Side-chain changes in a nanobody designed against a mycobacterial hydrolase

The target was an alpha/beta fold hydrolase from Mycobacterium, possibly a single domain of it: MAEPGWIDVTGPAGDLKALTWGPPDGPLALCLHGFPDTPYGWRKLAARLADAGWRVVAPFMRGYAPSAIPSDGSYHVGALMDDALRVRAAAGGTDNDVVIGHDWGAIAATGLAAMPDSPFAKAVLMSVPPSAAFRRRGGSAAERGRMAAHLAR

The starting binder was a nanobody of 121 residues: QVQLQESGGGVVGPGGSLRLACAFSGRTSSISEAAWFRQTPGEERDFVAAIQLSDGSASYGDFVEGRFTITRDNAKNTVNLQMNFLKPEDTADYYCAARGILSAESFPLYWGQGTQVTVSS

Predicted complex (target, then binder):
């Protein structure tokens, strides 16, 4: 599989780092991981999307080195959404972007898709992370139900 | 707030064993899941193992290959990683992490400071 590229993204609570795959001119797919993952969990999906012409960008979510631990201590969904919008802007996003999320990332992705005038044309909410192909992760159905019940603006 | 403190790292020969511990302090009743990550110099953190504190269900990274076992002791507010059949490739800083109970608005995340494991002949 191709090695990912990297981008740096500045933010008010600290800087973020993100992995990139695929052609730089492709439509943007923004992938948001949850706990206990990293953006490397997207690697297999990113390879398939890159082969299909997508530019895939996957940040280390706030608190996950090398991204900063937030200086304001915030892990509020609005802060995660703001991070995602900053990563999207740094990656050259358009009004046709796709956001893909798991766990915390799925909650953030839902909020992003629900924004008035959202730049995301589509949101994909994953109940099992792509990294689950590397490890056996049982019992995620209850977690999916809890996340769906807790999604709010 | 919750604070996490790792212990149990050290130097061991190939094929040896170590037991890592992660002790929680502070508002520990707010923690729902704990995990171990590892990081070698110049690389990013890798997932090792996770455990749900409510029922003890566990998951592991593929490189573990049945060699590590994560367990919890809720009475002592600890999570342990038993590491057996250690290989030089397991040499890394090991970090404990925890997440709070999910809410519609906040996803608290906590990290420990790390403990070094060195596997060398």
């Amino acid at each position: 599989m191709a090695e990912p590229g990297w981008i740096d993204v500045t933010g008010p609570a600290g800087d973020l780092k993100a992995l990139t795959w695929g052609p730089p001119d492709g439509p943007l797919a923004l992938c948001l991981h949850g706990f206990p993952d990293t953006p490397y969990g997207w690697r297999k999906l990113a390879a398939r999307l890159a082969d299909a012409g997508w530019r895939v960008v996957a940040p280390f979510m706030r608190g996950y080195a090398p991204s900063a631990i937030p200086s304001d201590g915030s892990y509020h969904v609005g802060a995660l959404m703001d991070d995602a919008l900053r990563v999207r802007a740094a990656a050259g996003g358009t009004d046709n972007d796709v956001v893909i999320g798991h766990d915390w990332g799925a909650i953030a992705a839902t909020g992003l898709a629900a924004m008035p005038d959202s730049p995301f044309a589509k949101a994909v909410l994953m109940s099992v992370p792509p990294s689950a192909a590397f490890r056996r992760r049982g019992g995620s159905a209850a977690e999916r139900g809890r996340m769906a019940a807790h999604l709010a603006r | 707030q919750v604070q996490l403190q790792e212990s149990g790292g050290g130097v061991v020969g190939p094929g040896g064993s170590l037991r890592l511990a992660c002790a929680f302090s502070g508002r520990t009743s707010s923690i729902s899941e704990a995990a171990w990550f590892r990081q070698t110099p110049g690389e990013e953190r890798d997932f090792v193992a996770a455990i749900q504190l409510s029922d003890g269900s566990a998951s592991y990274g593929d490189f573990v290959e049945g060699r590590f076992t994560i367990t919890r002791d809720n009475a002592k507010n600890t999570v342990n990683l038993q590491m057996n059949f250690l290989k030089p490739e397991d040499t890394a800083d090991y970090y404990c992490a925890a997440r709070g109970i999910l809410s519609a608005e906040s996803f608290p995340l906590y990290w420990g400071q790390g403990t070094q494991v060195t596997v060398s002949s």

The site centred on the target's loop residues Phe35 and Pro36, with an aromatic patch formed by Tyr64, Tyr75 and Trp104 and charged side chains at Asp103 and Arg135. The nanobody met it with its three hypervariable loops (CDR1, CDR2 and CDR3) and part of its framework. Numbering runs sequentially along each chain and follows no antibody scheme.

All structures and outcomes were computed, and none was checked by experiment. Each mutant was compared with the working design, the best sequence up to that point.

1. Changing serine 59 to histidine in CDR2 and leucine 102 to methionine in CDR3 was predicted to be harmless, with no clear gain. Ser59 had only brushed the target's Arg135 and Arg136, whereas the larger histidine rested on its Pro36. The flexible methionine turned a glancing contact with the target's Trp104 into packing, but the binder's Leu109 lost that ring, perhaps cancelling the benefit. The starting sequence remained the working design.

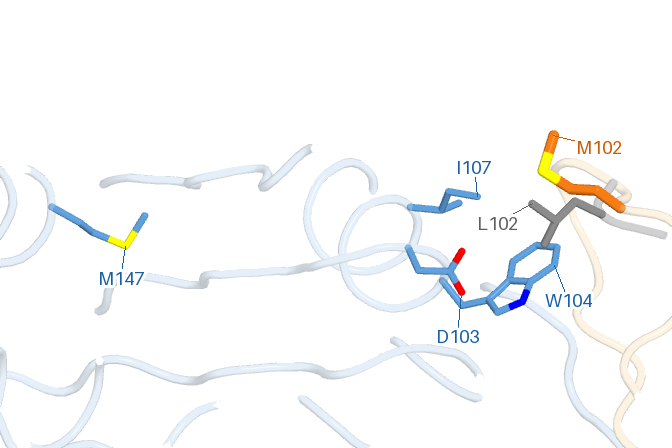
Leucine 102 to methionine near the target's Asp103 and Trp104, with the old side chain gray, the new one orange and target residues blue. Here and below, any dashes link polar atoms that lie close in one sampled model; a bond that most other predictions lack is treated as absent in the text.

2. Two CDR3 changes, alanine 97 to lysine and phenylalanine 107 to leucine, were predicted to be very harmful and were discarded. No reliable complex emerged. Ala97 had lain against the target's Phe35, probably a poor place for a long, charged chain. Phe107 had packed among the target's Val77, Leu80, Trp104 and Ile107, which a smaller leucine might cover less fully. Either change could have been responsible.

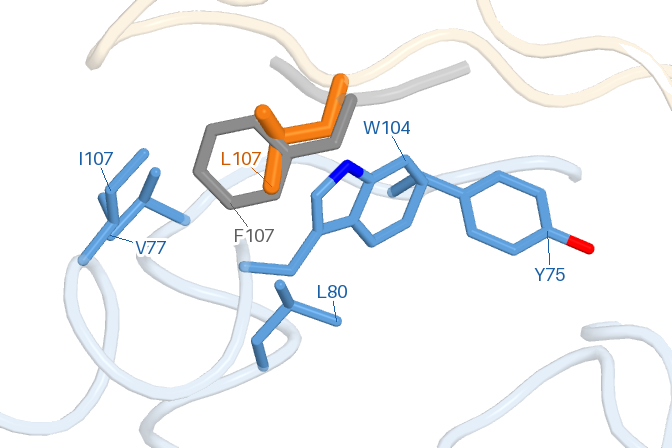
Phenylalanine 107 to leucine among the target's Tyr75, Val77, Leu80, Trp104 and Ile107.

3. This mutant changed alanine 97 to methionine, alanine 98 to proline, arginine 99 to lysine and proline 108 to leucine, all in CDR3. It was predicted to be severely harmful and was dropped, its position on the target uncertain. Arg99 had packed on the target's Phe35 and formed a salt bridge with Asp103; lysine keeps the charge but lacks arginine's flat, hydrogen-bonding tip. Bulk at 97 or a constrained backbone at 98 could equally have mattered.

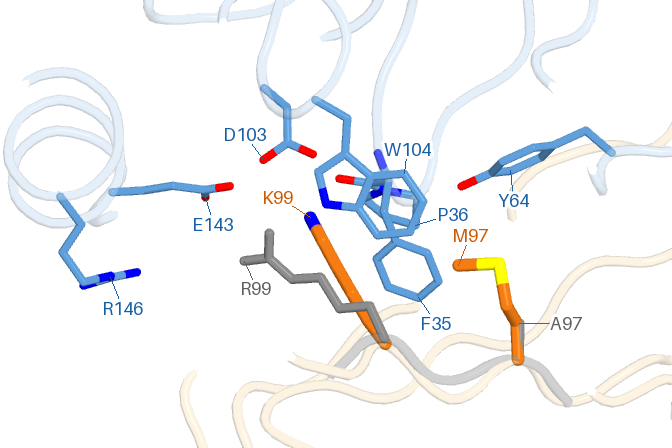
Arginine 99 to lysine and alanine 97 to methionine, overlaid on the working design's pose near the target's Phe35 and Asp103.

4. Leucine 102 to asparagine with leucine 109 to tryptophan, both in CDR3, was predicted to do great harm, and neither was kept. The binder's Leu102 had been peripheral, but Leu109 had nestled among the target's Phe35, Gly63, Tyr64, Tyr75 and Trp104. Tryptophan may have overfilled that pocket, although there was no dependable structure to show it.

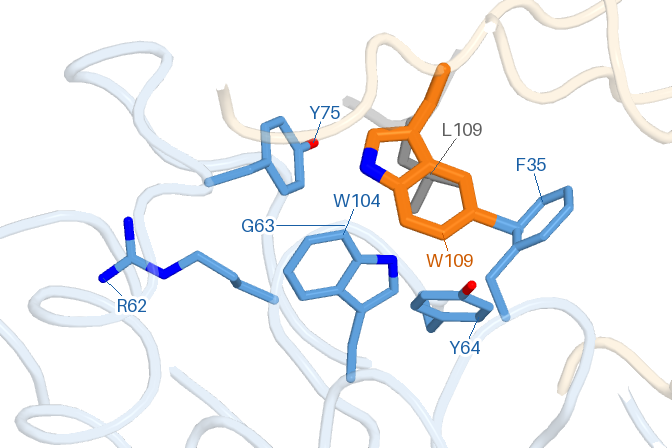
Leucine 109 to tryptophan beside the target's Phe35, Tyr64, Tyr75 and Trp104.

5. Alanine 35 to proline in CDR1 was combined with alanine 98 to valine, proline 108 to arginine and leucine 109 to valine in CDR3. The set was predicted to be very harmful and was rejected. The binder's Ala35 had sat against the target's Phe35 and Pro36, and proline there might distort the backbone, while valine would reach less deeply into the aromatic pocket. Positions 98 and 108 had made only marginal contact. With no credible docking, the causes could not be separated.

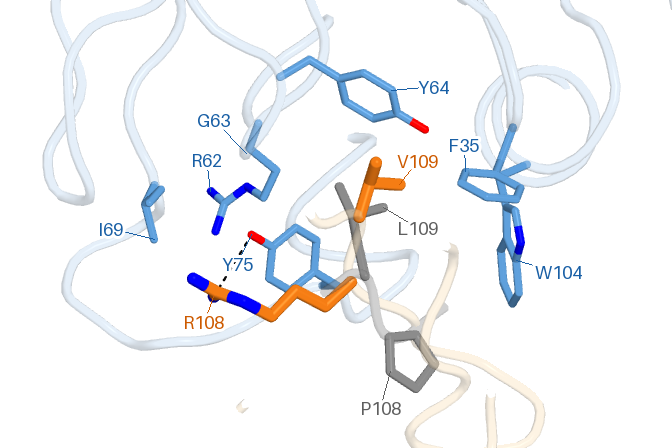
Leucine 109 to valine and proline 108 to arginine near the target's Phe35, Tyr64 and Tyr75.

6. Serine 59 to histidine in CDR2 with leucine 109 to proline in CDR3 was predicted to be harmful and was not adopted. Of the target's pocket residues, proline retained Tyr64 and Tyr75 but lost Phe35, Gly63 and Trp104. The binder's Glu105 and Phe107 also lost their backbone hydrogen bonds to the target's Val77 and Tyr75, despite new contacts from binder residues 102 and 106. Histidine, which only grazed the target, had been tolerated in mutant 1, making proline the likelier cause.

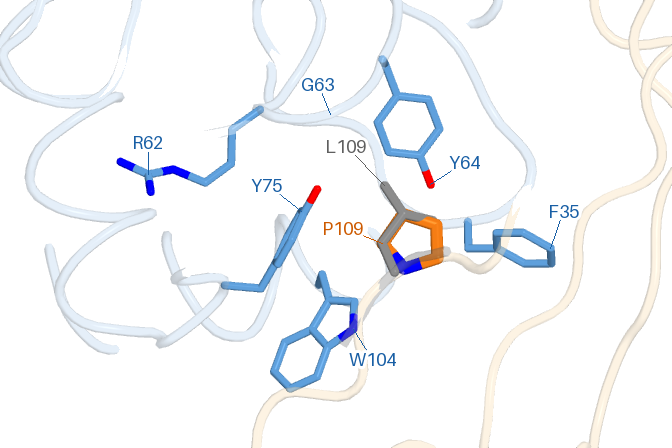
Leucine 109 to proline beside the target's Phe35, Gly63, Tyr64 and Tyr75.

7. Changing glutamate 33 to alanine in CDR1 and serine 103 to asparagine in CDR3 was predicted to be helpful, and this mutant became the working design. Alanine packed on the target's Phe35 as glutamate had, plausibly without the cost of holding a charge against a nonpolar ring. Neither residue at binder position 103 made steady contact, though an indirect effect remained possible. Elsewhere, the binder's Glu105 gained a hydrogen bond to the target's His76, and its Phe107 lost contact with Leu80.

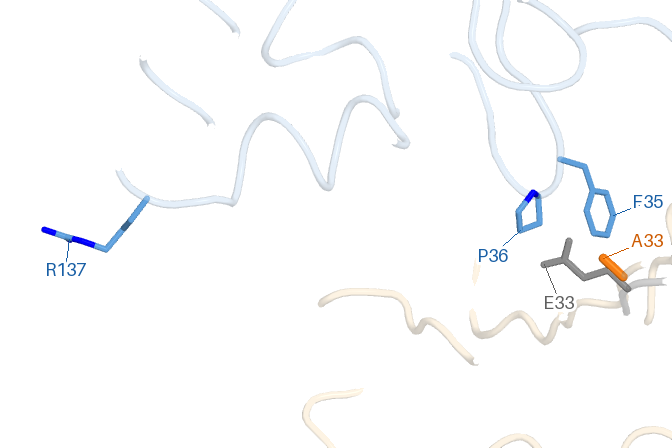
Glutamate 33 to alanine next to the target's Phe35 and Pro36.

8. Alanine 97 to tryptophan, at the base of CDR3, was predicted to be highly harmful on its own and was abandoned. Alanine's methyl group had fitted against the target's Phe35, whereas the tryptophan mutant could not be placed with confidence. Together with the mutants carrying lysine and methionine here, this suggested little spare room.

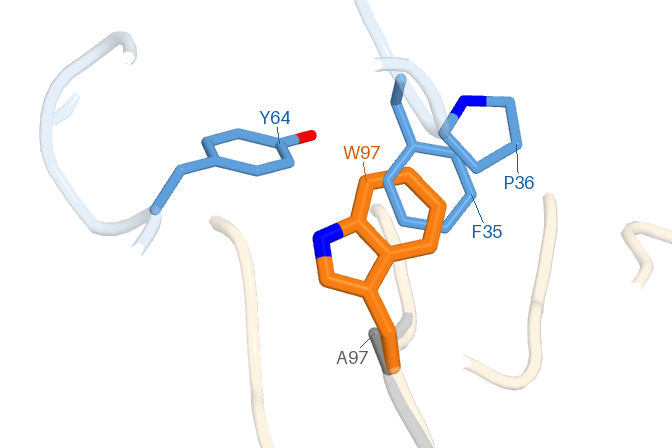
Alanine 97 to tryptophan, overlaid on the working design's pose beside the target's Phe35, Pro36 and Tyr64.

9. A large harmful effect was predicted for alanine 34 to threonine in CDR1 together with alanine 98 to glutamate, phenylalanine 107 to tryptophan and proline 108 to glycine in CDR3. Of the original residues, only Phe107 had engaged the target closely, packing on Trp104 and Ile107 and bonding to Tyr75 through its backbone. A bigger ring, a looser loop or a charge near the target's Phe35 might each explain the lack of a settled complex. The working design stood.

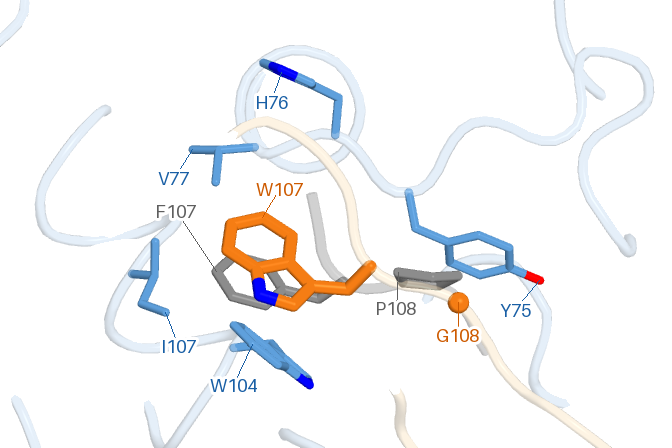
Phenylalanine 107 to tryptophan and proline 108 to glycine near the target's Tyr75, Trp104 and Ile107.

10. Within CDR3, alanine 97 to aspartate, arginine 99 to tyrosine, phenylalanine 107 to asparagine and proline 108 to glutamate were jointly predicted to be very harmful, and were set aside. They put polar groups where nonpolar ones had met the target's Phe35 and Trp104, and removed the positive partner of its Asp103. No trustworthy structure remained to show which mattered most.

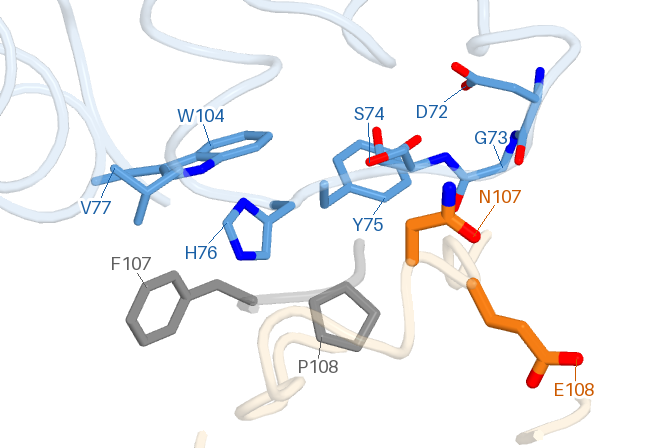
Phenylalanine 107 to asparagine and proline 108 to glutamate, overlaid on the working design's pose near the target's Tyr75 and Trp104.

11. The CDR3 pair proline 108 to arginine and leucine 109 to glycine was predicted to be severely harmful and went no further. Pro108 had merely skimmed the target's Tyr75, while Leu109 had occupied the aromatic pocket. Glycine would leave that pocket empty and loosen the loop, which may be why no convincing complex formed.

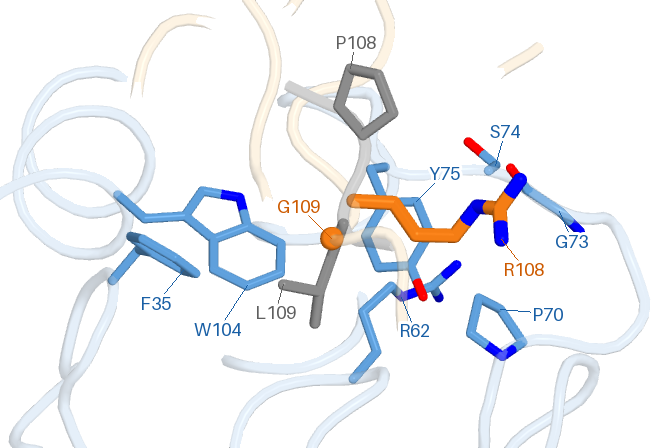
Leucine 109 to glycine and proline 108 to arginine, overlaid on the working design's pose near the target's Phe35 and Tyr75.

12. Alanine 97 to tryptophan with arginine 99 to isoleucine, again in CDR3, was predicted to be very harmful and was discarded. Both original residues had packed on the target's Phe35, and isoleucine could not sustain the salt bridge to its Asp103. Since tryptophan alone had already left the docking uncertain, little could be learned about position 99.

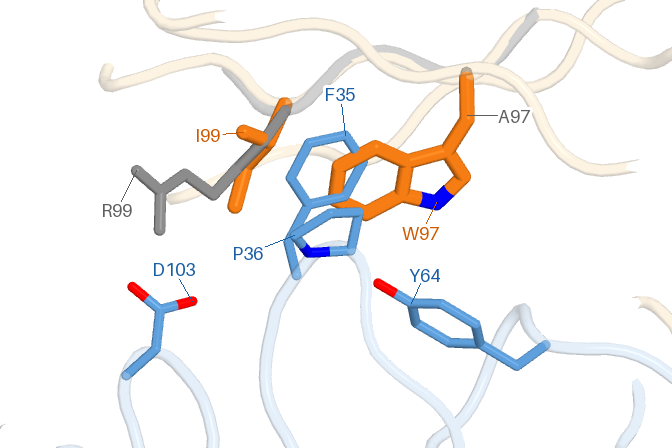
Arginine 99 to isoleucine and alanine 97 to tryptophan, overlaid on the working design's pose near the target's Phe35 and Asp103.

13. By itself, proline 108 to arginine in CDR3 was predicted to be helpful, and it joined the working design. Arginine only grazed the target's Gly73 and Tyr75, so removing proline may have acted by letting the loop resettle. The binder's Phe37, Ile101 and Glu105 gained packing on the target's Thr38, Trp104 and Val77, respectively. In exchange, its Phe107 lost Ile107 and the backbone bond to Tyr75, and its Leu109 lost Trp104. Mutants 5 and 11 had therefore probably suffered from their other changes.

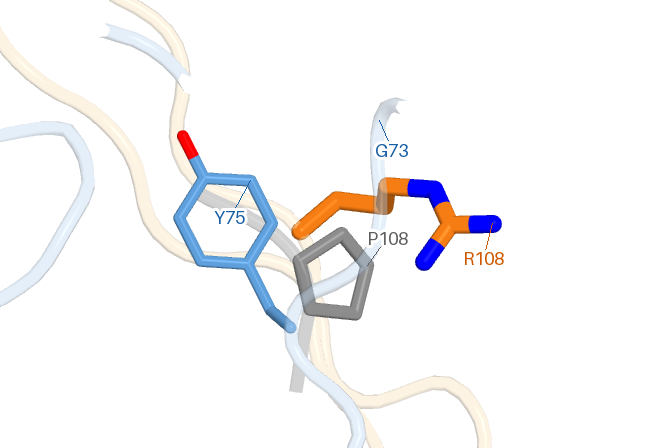
Proline 108 to arginine beside the target's Gly73 and Tyr75.

14. Alanine 35 to leucine in CDR1, serine 59 to arginine in CDR2, and asparagine 103 to arginine and glutamate 105 to phenylalanine in CDR3 were predicted to be highly harmful together. Leucine may have crowded the target's Phe35 and Pro36, arginine at 59 may have repelled its Arg135, and phenylalanine added bulk beside its His76 and Val77. Without a reliable complex these remained conjectures, and nothing was retained.

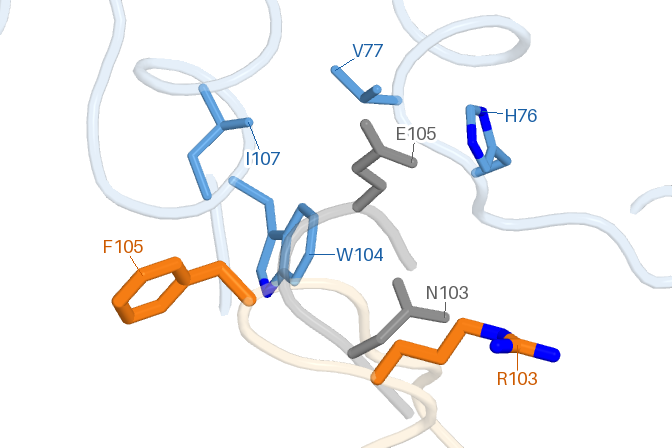
Glutamate 105 to phenylalanine and asparagine 103 to arginine, overlaid on the working design's pose near the target's His76, Val77 and Trp104.

15. The lone CDR3 change leucine 109 to valine was predicted to be very harmful, so leucine stayed. It had packed against the target's Phe35, Gly63, Tyr64 and Tyr75, and the mutant had no well-defined placement. Valine is also hydrophobic but is shorter and branches nearer the backbone, suggesting that shape mattered here. The contacts did not explain why proline had been less damaging in mutant 6.

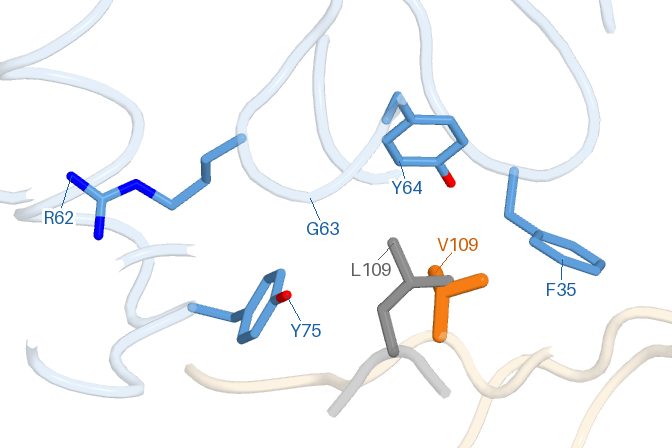
Leucine 109 to valine among the target's Phe35, Gly63, Tyr64 and Tyr75.

16. Serine 30 to glycine and serine 32 to aspartate in CDR1, with glycine 100 to alanine and glutamate 105 to leucine in CDR3, were predicted to be helpful, and all entered the working design. Only position 105 touched the target steadily. Leucine preserved the packing on its His76 and Val77 and the backbone bond to Val77, perhaps suiting that nonpolar neighbour better than glutamate. The binder's framework Glu44 also gained contact with the target's Pro66. No single change could be credited.

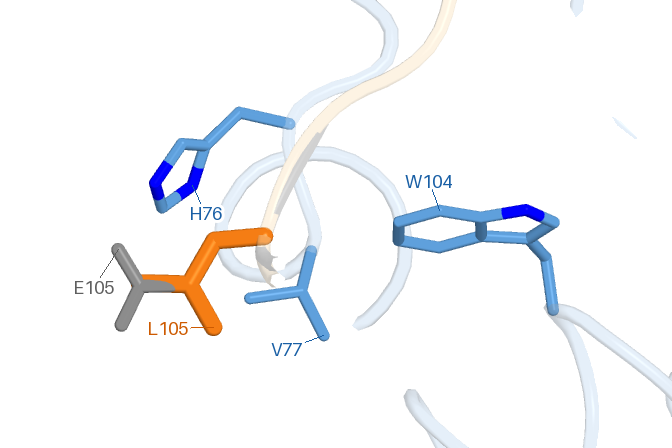
Glutamate 105 to leucine against the target's His76, Val77 and Trp104.

17. Alanine 50 to glycine in CDR2 accompanied serine 106 to arginine, arginine 108 to isoleucine and leucine 109 to arginine in CDR3. The prediction was strongly harmful, and the working design was left unchanged. Glycine removed a methyl group from beside the target's Pro36, while arginines replaced a small residue against its His76 and the leucine in its aromatic pocket. Burying a charge there could have been enough to prevent a consistent docking.

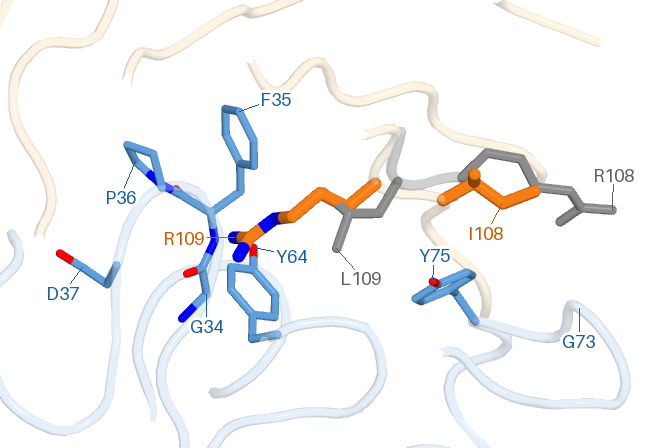
Leucine 109 to arginine and arginine 108 to isoleucine, overlaid on the working design's pose near the target's Phe35, Tyr64 and Tyr75.

18. Alanine 35 to phenylalanine in CDR1, with alanine 98 to phenylalanine, arginine 99 to histidine and leucine 109 to glutamine in CDR3, was predicted to be very harmful and was rejected. No dependable complex was obtained. The new rings probably crowded the target's Phe35, the shorter, mostly neutral histidine was a poor partner for its Asp103, and glutamine brought polarity into the pocket.

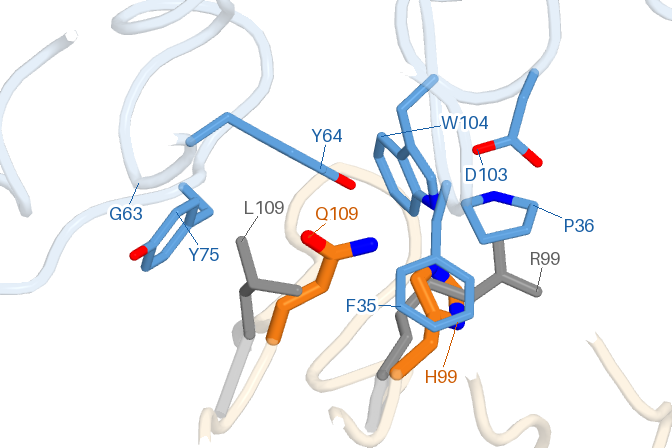
Leucine 109 to glutamine and arginine 99 to histidine, overlaid on the working design's pose near the target's Phe35, Tyr64 and Asp103.

The best design overall was mutant 16, which also carried the changes of mutants 7 and 13. Its interface was modelled with confidence and was predicted to be far better than the starting one.

Its sequence was: QVQLQESGGGVVGPGGSLRLACAFSGRTSGIDAAAWFRQTPGEERDFVAAIQLSDGSASYGDFVEGRFTITRDNAKNTVNLQMNFLKPEDTADYYCAARAILNALSFRLYWGQGTQVTVSS

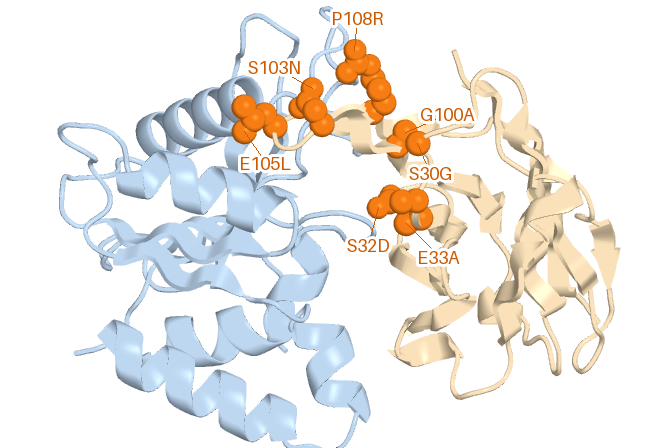
The final complex, with the target pale blue, the binder pale orange and side chains that differ from the start as orange spheres.

Against this target, the predictions favored small, uncharged binder residues around Phe35 and Pro36, with alanine at 33, 35, 50 and especially 97. They favored leucine at 109 for the pocket lined by the target's Phe35, Gly63, Tyr64 and Tyr75, where every mutant with a replacement fared worse. The binder's Arg99 paired with the target's Asp103, its Phe107 packed on Tyr75, Leu80 and Trp104, and its Leu105 lay against His76 and Val77, though none of these was changed alone. At the margin, arginine was preferred to proline at binder position 108.

The binder's framework, never varied, carried much of the remaining interface. Phe37 and Phe47 covered the target's Pro36, Glu44 hydrogen-bonded to its Tyr40, Asp62 formed salt bridges with its Lys44 and Arg135, and Trp111 met its Gly63 and Tyr64. The predictions most clearly disfavored bulk at 97 and even a conservative change at 109; on weaker evidence, they also argued against enlarging position 35 or replacing Arg99 or Phe107.